Interviewer: The site on this bacterial S23 ribosomal protein features a tryptophan near the end of the chain, next to an arginine on a helix.

The target sequence is: MVLVKNWTDLNAWQKAHQLVIHIYKITKTYPKDELYALISQMRRASVSVAANITEGFHRETKKDRLHFYTMALTSLEEVKYYLILSKDLEYLDIKKAREIYSLTNEVGKLLRRWIQSQK

The starting antibody Fv is: VH: QVQLVQSGAEVKKPGASVKVSCKASGYTFTMYDMHWVRQAPGQGLEWMGYIEPDDGGTKYAQNFQDRVTMTRDTSISTAYMELSRLRSDDTAVYYCARLLNPYTPATYFIYWGQGTTVTVSS VL: DIVMSQSPSSLSASVGDRVTITCKSSQSIKMSINFRNYLAWYQQKPGKSPKLLIYWASILQSGVPDRFSGSGSGTDFTLTISSLQPEDFATYYCQQSNSGVTFGQGTKLEIK

Structure prediction before any mutation:
């Protein structure tokens, strides 16, 4: 029985991808002097969430898979920090920051469900 | 073996509320969302919503949004669906149902409770 | 909300017949990211809970006889029973889960 054939079938990955799109959209409005600073760091961290899920899916051993999924969780915490920082620097209004932060929590929940099924 | 066992039939008057229980066994209750689907006599299936048992989060179908409340008790692996301000057209069999898997967005119901008949009559 | 329309609403057929039931969605239920059609087919006999037959439009659920098959993509879907058996008397429902959850109105299959 093949319930998941590709990493694009995972709800955790799909939500992580949505998060990436949101991060790219909101950072377009940040000050240009952040281009190689906060903007770059936020985009890198958000892409790492989805990319590490993709990488883990193709690993042959359980230990390797869990390692990459843990790195995805770590990158997700980094994104949460950048959202807090963006709000405190007034680059991002509080309503939008709460919306995207809620999305990060959803990604974490779905990823932890997937990780538990892989143990 | 996965099993969903629902509470017994209910007869209610218009304006009352009904609370149907669904006791789950044979799997990790908090891993799978619990859905509710109803079927009026001689009619098709109507999705009502779901509850996430781990944190109690819910999502309701739009036409039930203001009348339905879904809850759970994780200590006894039981989900509940409460429908308020009952009308005669709420007469139906109410099912709890569990998904095939918790890690894809596809909502496909492989396990169903036996159904609970709720009759709303004056 | 995505409306699911089945046809026919009922039909009669003989044992051994090939039966086709169609389901049409008001908008595409094919997800662009994974190209999956988020459609299921269910069988329901009187007084019983529904039984999952097919998911992702064409994947047969474990334990379902191979005379059942599903096809279609986007908005147009078909359930086929290649050689009708007496136990196939039932009502059949399609169901989408691409946006919320909605069911077709059902197709009642009567065996002559």
């Amino acid at each position: 029985m093949v319930l998941v054939k590709n990493w694009t079938d995972l709800n955790a990955w799909q939500k992580a991808h949505q998060l990436v799109i949101h991060i790219y959209k909101i950072t377009k409005t940040y000050p240009k002097d952040e281009l190689y600073a906060l903007i770059s760091q936020m985009r890198r961290a958000s892409v790492s969430v989805a990319a590490n899920i993709t990488e883990g899916f193709h690993r042959e051993t359980k230990k390797d898979r869990l390692h990459f999924y843990t790195m995805a969780l770590t990158s997700l915490e980094e994104v949460k920090y950048y959202l807090i920082l963006s709000k405190d620097l007034e680059y991002l209004d509080i309503k939008k920051a709460r919306e995207i932060y809620s999305l990060t929590n959803e990604v974490g929940k779905l990823l932890r469900r997937w990780i538990q099924s892989q143990k | 073996q996965v099993q969903l066992v629902q509470s017994g039939a209910e007869v209610k008057k218009p304006g009352a509320s009904v609370k149907v229980s669904c006791k789950a066994s044979g799997y990790t209750f908090t891993m799978y969302d619990m859905h509710w689907v109803r079927q009026a006599p001689g009619q098709g299936l109507e999705w009502m919503g779901y509850i996430e048992p781990d944190d109690g989060g819910t999502k309701y179908a739009q036409n039930f949004q203001d009348r339905v409340t879904m809850t759970r008790d994780t200590s006894i692996s039981t989900a509940y669906m409460e429908l308020s301000r009952l009308r005669s057209d709420d007469t139906a069999v109410y099912y709890c149902a569990r998904l095939l898997n918790p890690y894809t967005p596809a909502t496909y119901f492989i396990y169903w409770g036996q159904g609970t008949t709720v009759t709303v009559s004056s | 909300d995505i409306v699911m329309s089945q046809s026919p609403s009922s039909l009669s057929a003989s044992v051994g017949d090939r039966v086709t039931i169609t389901c049409k969605s008001s908008q595409s239920i094919k997800m662009s990211i994974n190209f999956r059609n988020y459609l299921a087919w269910y069988q329901q006999k009187p007084g019983k809970s529904p039984k999952l037959l097919i998911y992702w439009a064409s994947i047969l659920q474990s334990g379902v006889p191979d005379r059942f098959s599903g096809s279609g993509s986007g908005t147009d879907f078909t359930l086929t029973i290649s050689s009708l058996q007496p136990e196939d008397f039932a009502t059949y429902y399609c169901q989408q889960s691409n946006s919320g959850v909605t069911f077709g109105q059902g197709t009642k299959l009567e065996i002559k």

How do they meet?

Designer: Every structure and binding outcome here is a computed prediction, not a measurement. Numbering runs sequentially along each chain, with no antibody scheme. I call binder residues heavy or light; all others are the target's. That tryptophan is W114, and heavy Y103 in CDR-H3 rests against it. Acidic heavy-chain residues pair with K109 and R113, while CDR-L1 meets T8, D9 and W13.

Interviewer: The first step combines D to G at heavy position 54 with M to N at light position 31. Does that weaken or strengthen the grip?

Designer: It strengthens the predicted grip, so both mutations enter the parent sequence, our best so far. Heavy position 54, in CDR-H2, gives up its salt bridge to R113, and light position 31 only grazes Q14 either way. Elsewhere, heavy Y103 trades V4 for R113, heavy T104 gains a backbone hydrogen bond to N11, light R36 settles against D9, and heavy M31 leaves Q116. That rearrangement may outweigh the lost bridge, but neither mutation can take sole credit.

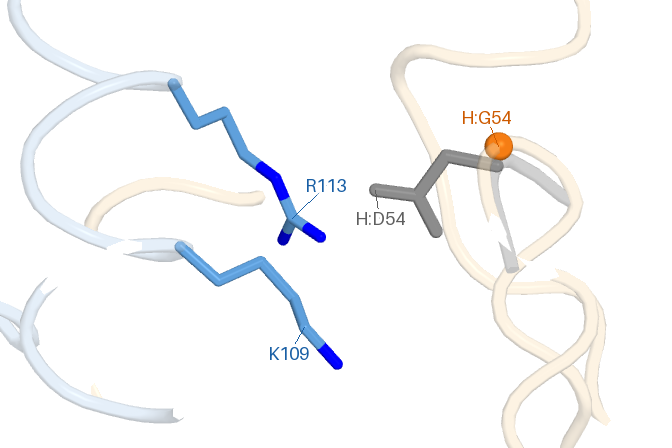
D to G at heavy position 54, with the old side chain gray, the new residue orange, and target K109 and R113 blue. The close-ups each come from a single predicted structure, whose polar contacts are dashed; some don't hold up in repeat predictions, and the text doesn't count them.

Interviewer: After Y to D at light position 38, does the antibody bind more or less avidly?

Designer: Apparently neither; predicted binding is about the same, and the parent sequence stays. This CDR-L1 tyrosine only brushes Q14, and aspartate makes no lasting contact, though light N31 gains a hydrogen bond to Q14. The ring seems to contribute little.

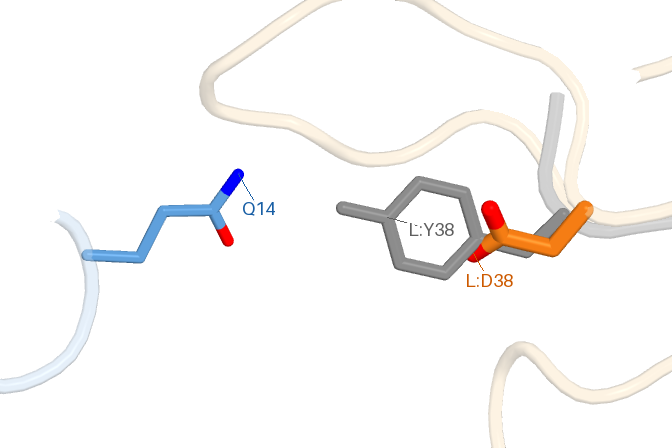
Y to D at light position 38, shown with target Q14.

Interviewer: N to I at light position 34: keep or toss?

Designer: Toss; modelled binding is far worse. The asparagine, in CDR-L1, lies against T8 and hydrogen bonds to D9. With isoleucine, the complex cannot be placed reliably, so its contacts are unknown. A hydrocarbon side chain cannot donate that hydrogen bond, which may explain the loss.

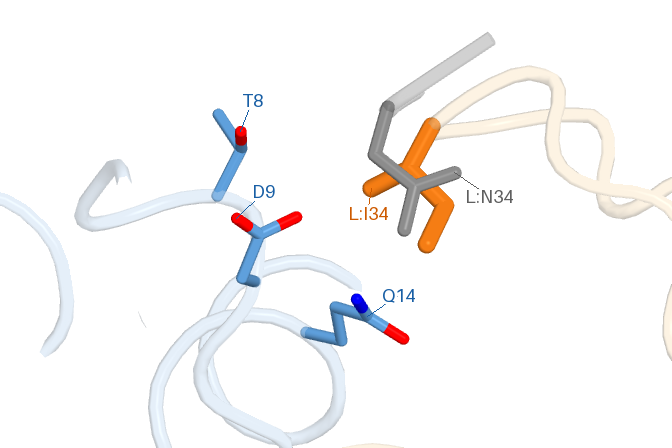
N to I at light position 34, shown with target T8, D9 and Q14.

Interviewer: Does D to W at heavy position 33 tend to improve or spoil binding?

Designer: It tends to spoil it in the prediction, so the aspartate stays. In CDR-H1, a salt bridge to R113 becomes simple packing, and heavy T104 loses its backbone hydrogen bond to N11. The bulky ring probably replaces the charge poorly and may disturb CDR-H3.

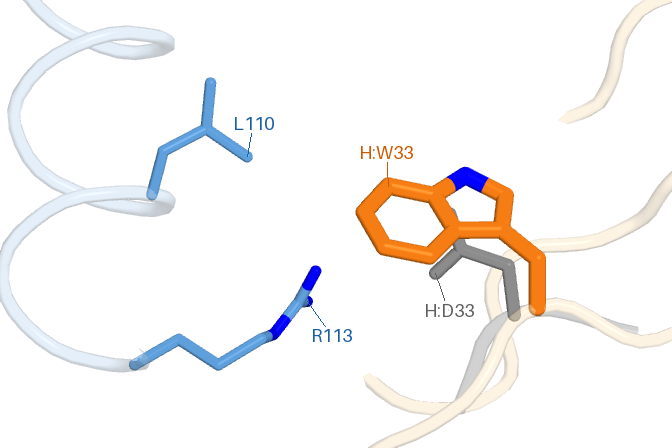
D to W at heavy position 33, shown with target L110 and R113.

Interviewer: Does N to G at heavy position 101 loosen or tighten the hold?

Designer: It loosens the computed hold and is dropped. This CDR-H3 asparagine only skims V2 and L3, and glycine skims L3 alone, so direct contacts explain little. Heavy T104 swaps its bond to N11 for one to the backbone of D9, suggesting that flexible glycine lets the loop shift.

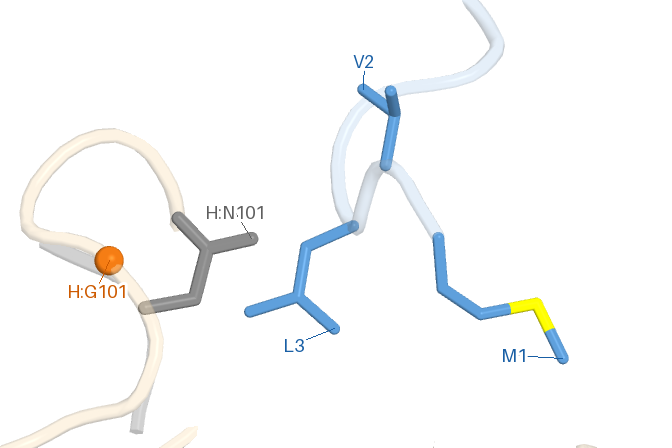
N to G at heavy position 101, shown with target M1, V2 and L3.

Interviewer: With E to D at heavy position 52, is binding more or less avid?

Designer: More avid, the prediction suggests, and the mutation joins the parent sequence. The CDR-H2 glutamate forms a salt bridge with K109. Aspartate keeps that bridge, packs against the lysine and also pairs with R113. The charge is the same, so the shorter side chain probably places it better between these basic residues.

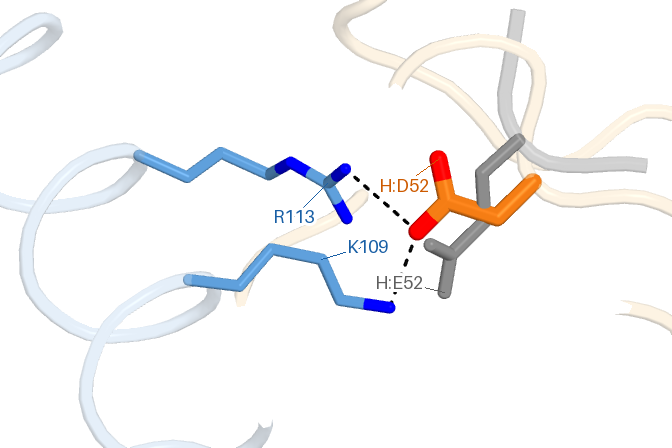
E to D at heavy position 52, shown with target K109 and R113.

Interviewer: M to D at heavy position 31, plus R to T at light position 36: keep or toss?

Designer: Toss; predicted binding falls sharply. In the parent sequence, heavy M31 in CDR-H1 leans on R113 and makes a backbone hydrogen bond to it, whereas aspartate hardly reaches it despite the complementary charge. In CDR-L1, light R36 packs and forms a salt bridge with D9, which short, neutral threonine scarcely meets. Either loss could be responsible, or both.

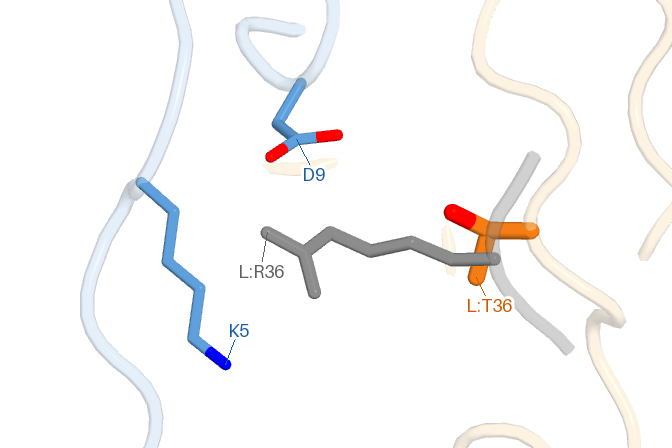
R to T at light position 36, shown with target K5 and D9.

Interviewer: Is I to L at light position 33 likely to improve or spoil binding?

Designer: It is predicted to improve it, and is carried forward. Isoleucine in CDR-L1 covers W13 and Q14. Leucine extends that to H17 on the same helix, while light N31 gains a hydrogen bond to Q14. Branching farther from the backbone seems to fit this surface better.

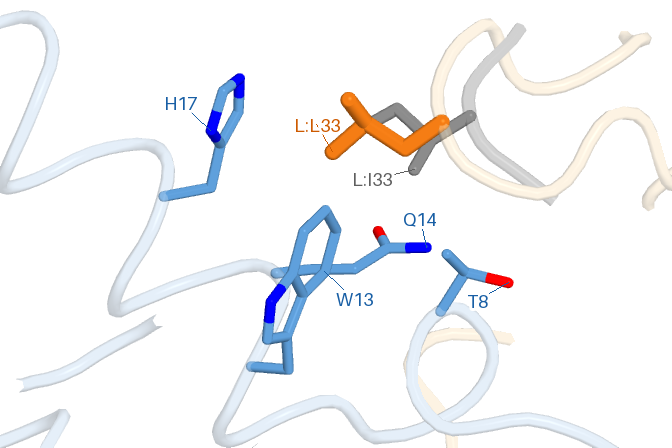
I to L at light position 33, shown with target T8, W13, Q14 and H17.

Interviewer: Does Y to F at heavy position 103 weaken or strengthen the grip?

Designer: It strengthens the modelled grip, giving a new parent sequence. Phenylalanine keeps tyrosine's packing on R113, W114 and S117 and its backbone-to-backbone hydrogen bond with N11, and adds V2. Heavy P102 also meets V2, and heavy N101 hydrogen bonds to the backbone of L3. Removing the hydroxyl may let the target's nonpolar N-terminal stretch settle against CDR-H3.

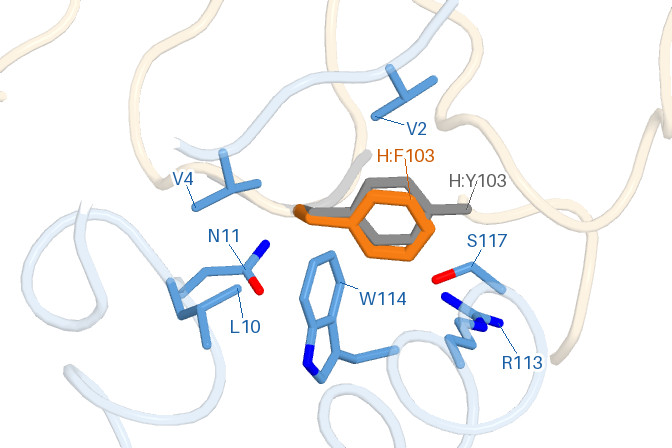
Y to F at heavy position 103, shown with target V2, N11, R113, W114 and S117.

Interviewer: After F to T at heavy position 103 and P to N at heavy position 105, does it bind more or less avidly?

Designer: Far less avidly, by prediction, so neither stays. Threonine retains the backbone bond to N11 but packs only on W114. Proline rests on N11 and Q14; asparagine still meets N11 and hydrogen bonds to Q14. Heavy N101 loses its bond to L3 and heavy P102 leaves V2, although heavy M31 gains Q116 and heavy D33 bridges to R113. Lost aromatic surface and lost loop rigidity are both plausible causes.

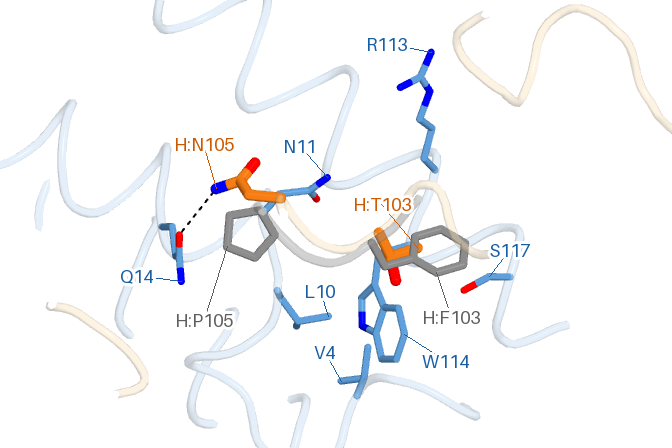
F to T at heavy position 103 and P to N at heavy position 105, shown with target N11, Q14, R113 and W114.

Interviewer: D to I at heavy position 52, with P to L at heavy position 105: keep or toss?

Designer: Toss; computed binding is much worse. Isoleucine forfeits the salt bridges to K109 and R113, while leucine touches N11 and Q14 as proline does. Heavy D33 pairing with R113 and heavy F103 reaching V4 do not compensate. The missing charge is the visible suspect, but replacing proline may also cost something.

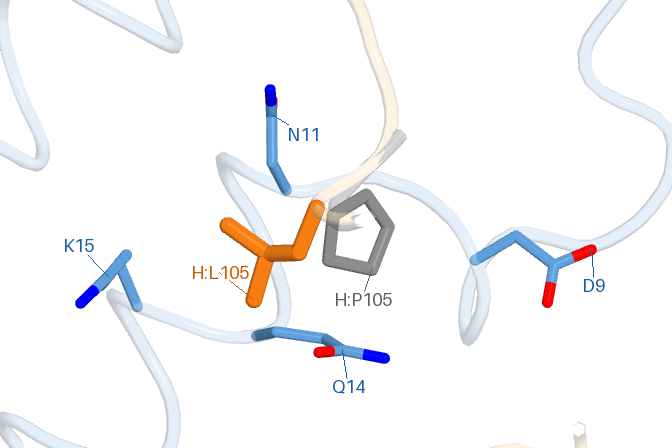
P to L at heavy position 105, shown with target D9, N11, Q14 and K15.

Interviewer: Does L to S at light position 33 tend to help or spoil binding?

Designer: It is expected to spoil it, so leucine remains. Serine keeps W13 but loses Q14 and H17, and heavy T104 loses its backbone bond to N11. A small polar side chain apparently covers too little of the helix, consistent with leucine also outranking isoleucine.

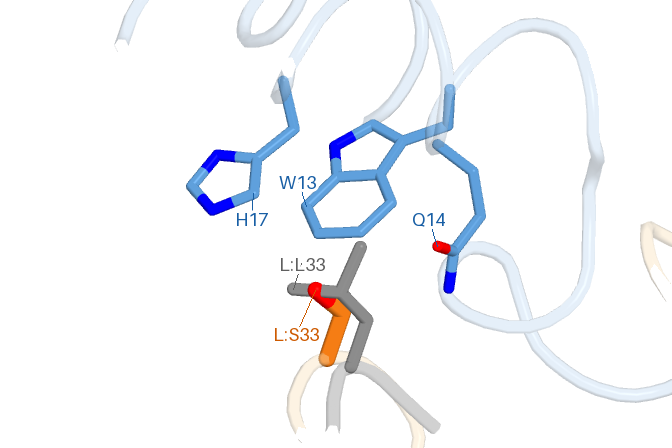
L to S at light position 33, shown with target W13, Q14 and H17.

Interviewer: Do F to W at heavy position 103 and T to Q at heavy position 104 weaken or strengthen the hold?

Designer: They weaken the predicted hold and are set aside. Tryptophan keeps V2, W114 and backbone bonding to N11, and adds V4, but leaves R113 and S117. Glutamine keeps threonine's backbone bond to N11 without its packing on D9. Heavy M31 and heavy D33 gain contacts, but the links from heavy D55 to K109, heavy N101 to L3 and heavy P102 to V2 disappear. Extra bulk from either mutation may shift the fit.

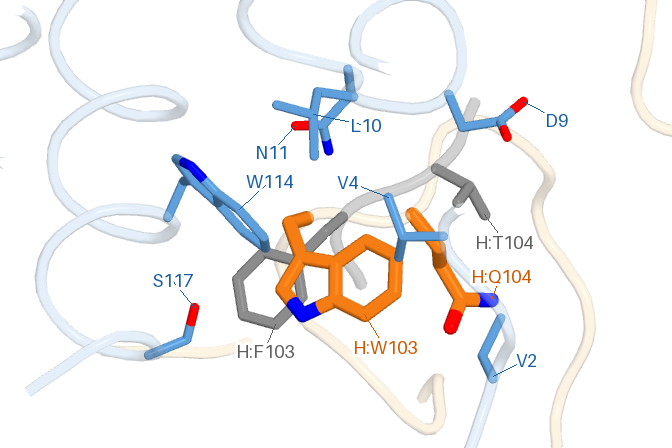
F to W at heavy position 103 and T to Q at heavy position 104, shown with target V2, V4, D9, N11 and W114.

Interviewer: With F to L at heavy position 103 and R to H at light position 36, is binding more or less avid?

Designer: Far less avid as modelled, and the parent sequence stands. Leucine keeps most of phenylalanine's contacts but trades V2 for V4, and heavy N101 and heavy P102 again lose their links to L3 and V2. Histidine, mostly neutral, offers D9 a hydrogen bond in place of arginine's salt bridge and packing. Gains at heavy M31 and heavy D33 do not rescue the pair, and the mutations' effects cannot be separated.

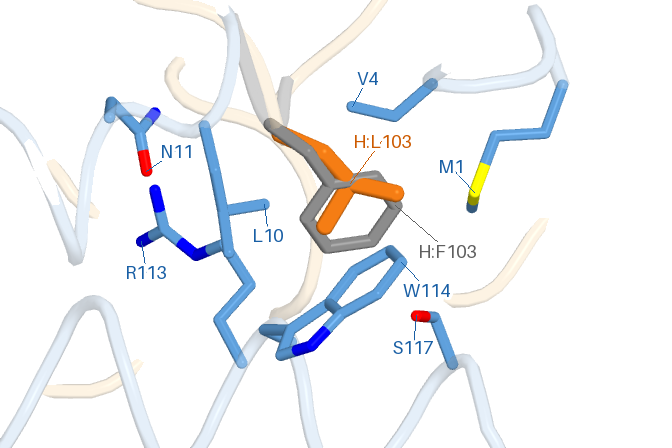
F to L at heavy position 103, shown with target V4, N11, R113, W114 and S117.

Interviewer: Which design ranks highest overall?

Designer: The one carrying heavy D52, heavy G54, heavy F103, light N31 and light L33. Its predicted binding is far better than the start's, and its interface is modelled with confidence.

Its sequence is: VH: QVQLVQSGAEVKKPGASVKVSCKASGYTFTMYDMHWVRQAPGQGLEWMGYIDPGDGGTKYAQNFQDRVTMTRDTSISTAYMELSRLRSDDTAVYYCARLLNPFTPATYFIYWGQGTTVTVSS VL: DIVMSQSPSSLSASVGDRVTITCKSSQSIKNSLNFRNYLAWYQQKPGKSPKLLIYWASILQSGVPDRFSGSGSGTDFTLTISSLQPEDFATYYCQQSNSGVTFGQGTKLEIK

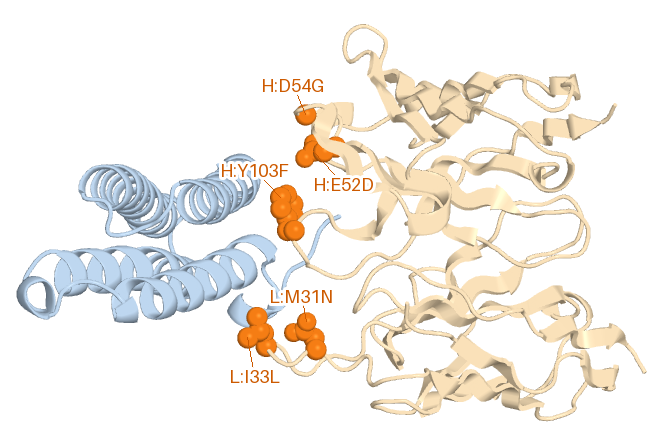
The whole final complex, with the target pale blue, the binder pale orange and side chains that differ from the start as orange spheres.

Interviewer: What does this target want from a binder?

Designer: The predictions favor acids facing K109 and R113: aspartate over glutamate at heavy position 52, supported by heavy D55 and heavy D33. Against V2 and W114 they favor phenylalanine at heavy position 103, in a loop whose backbone hydrogen bonds to N11. Light position 33 is best served by leucine spanning W13, Q14 and H17, while D9 suits a hydrogen bond from light N34 and a positive charge from light R36.

They disfavor isoleucine at light position 34, serine at light position 33, tryptophan at heavy position 33 and glycine at heavy position 101. Replacing heavy P105 or heavy F103, or removing the charge of heavy D52 or light R36, also looks risky, though that evidence comes only from paired mutations.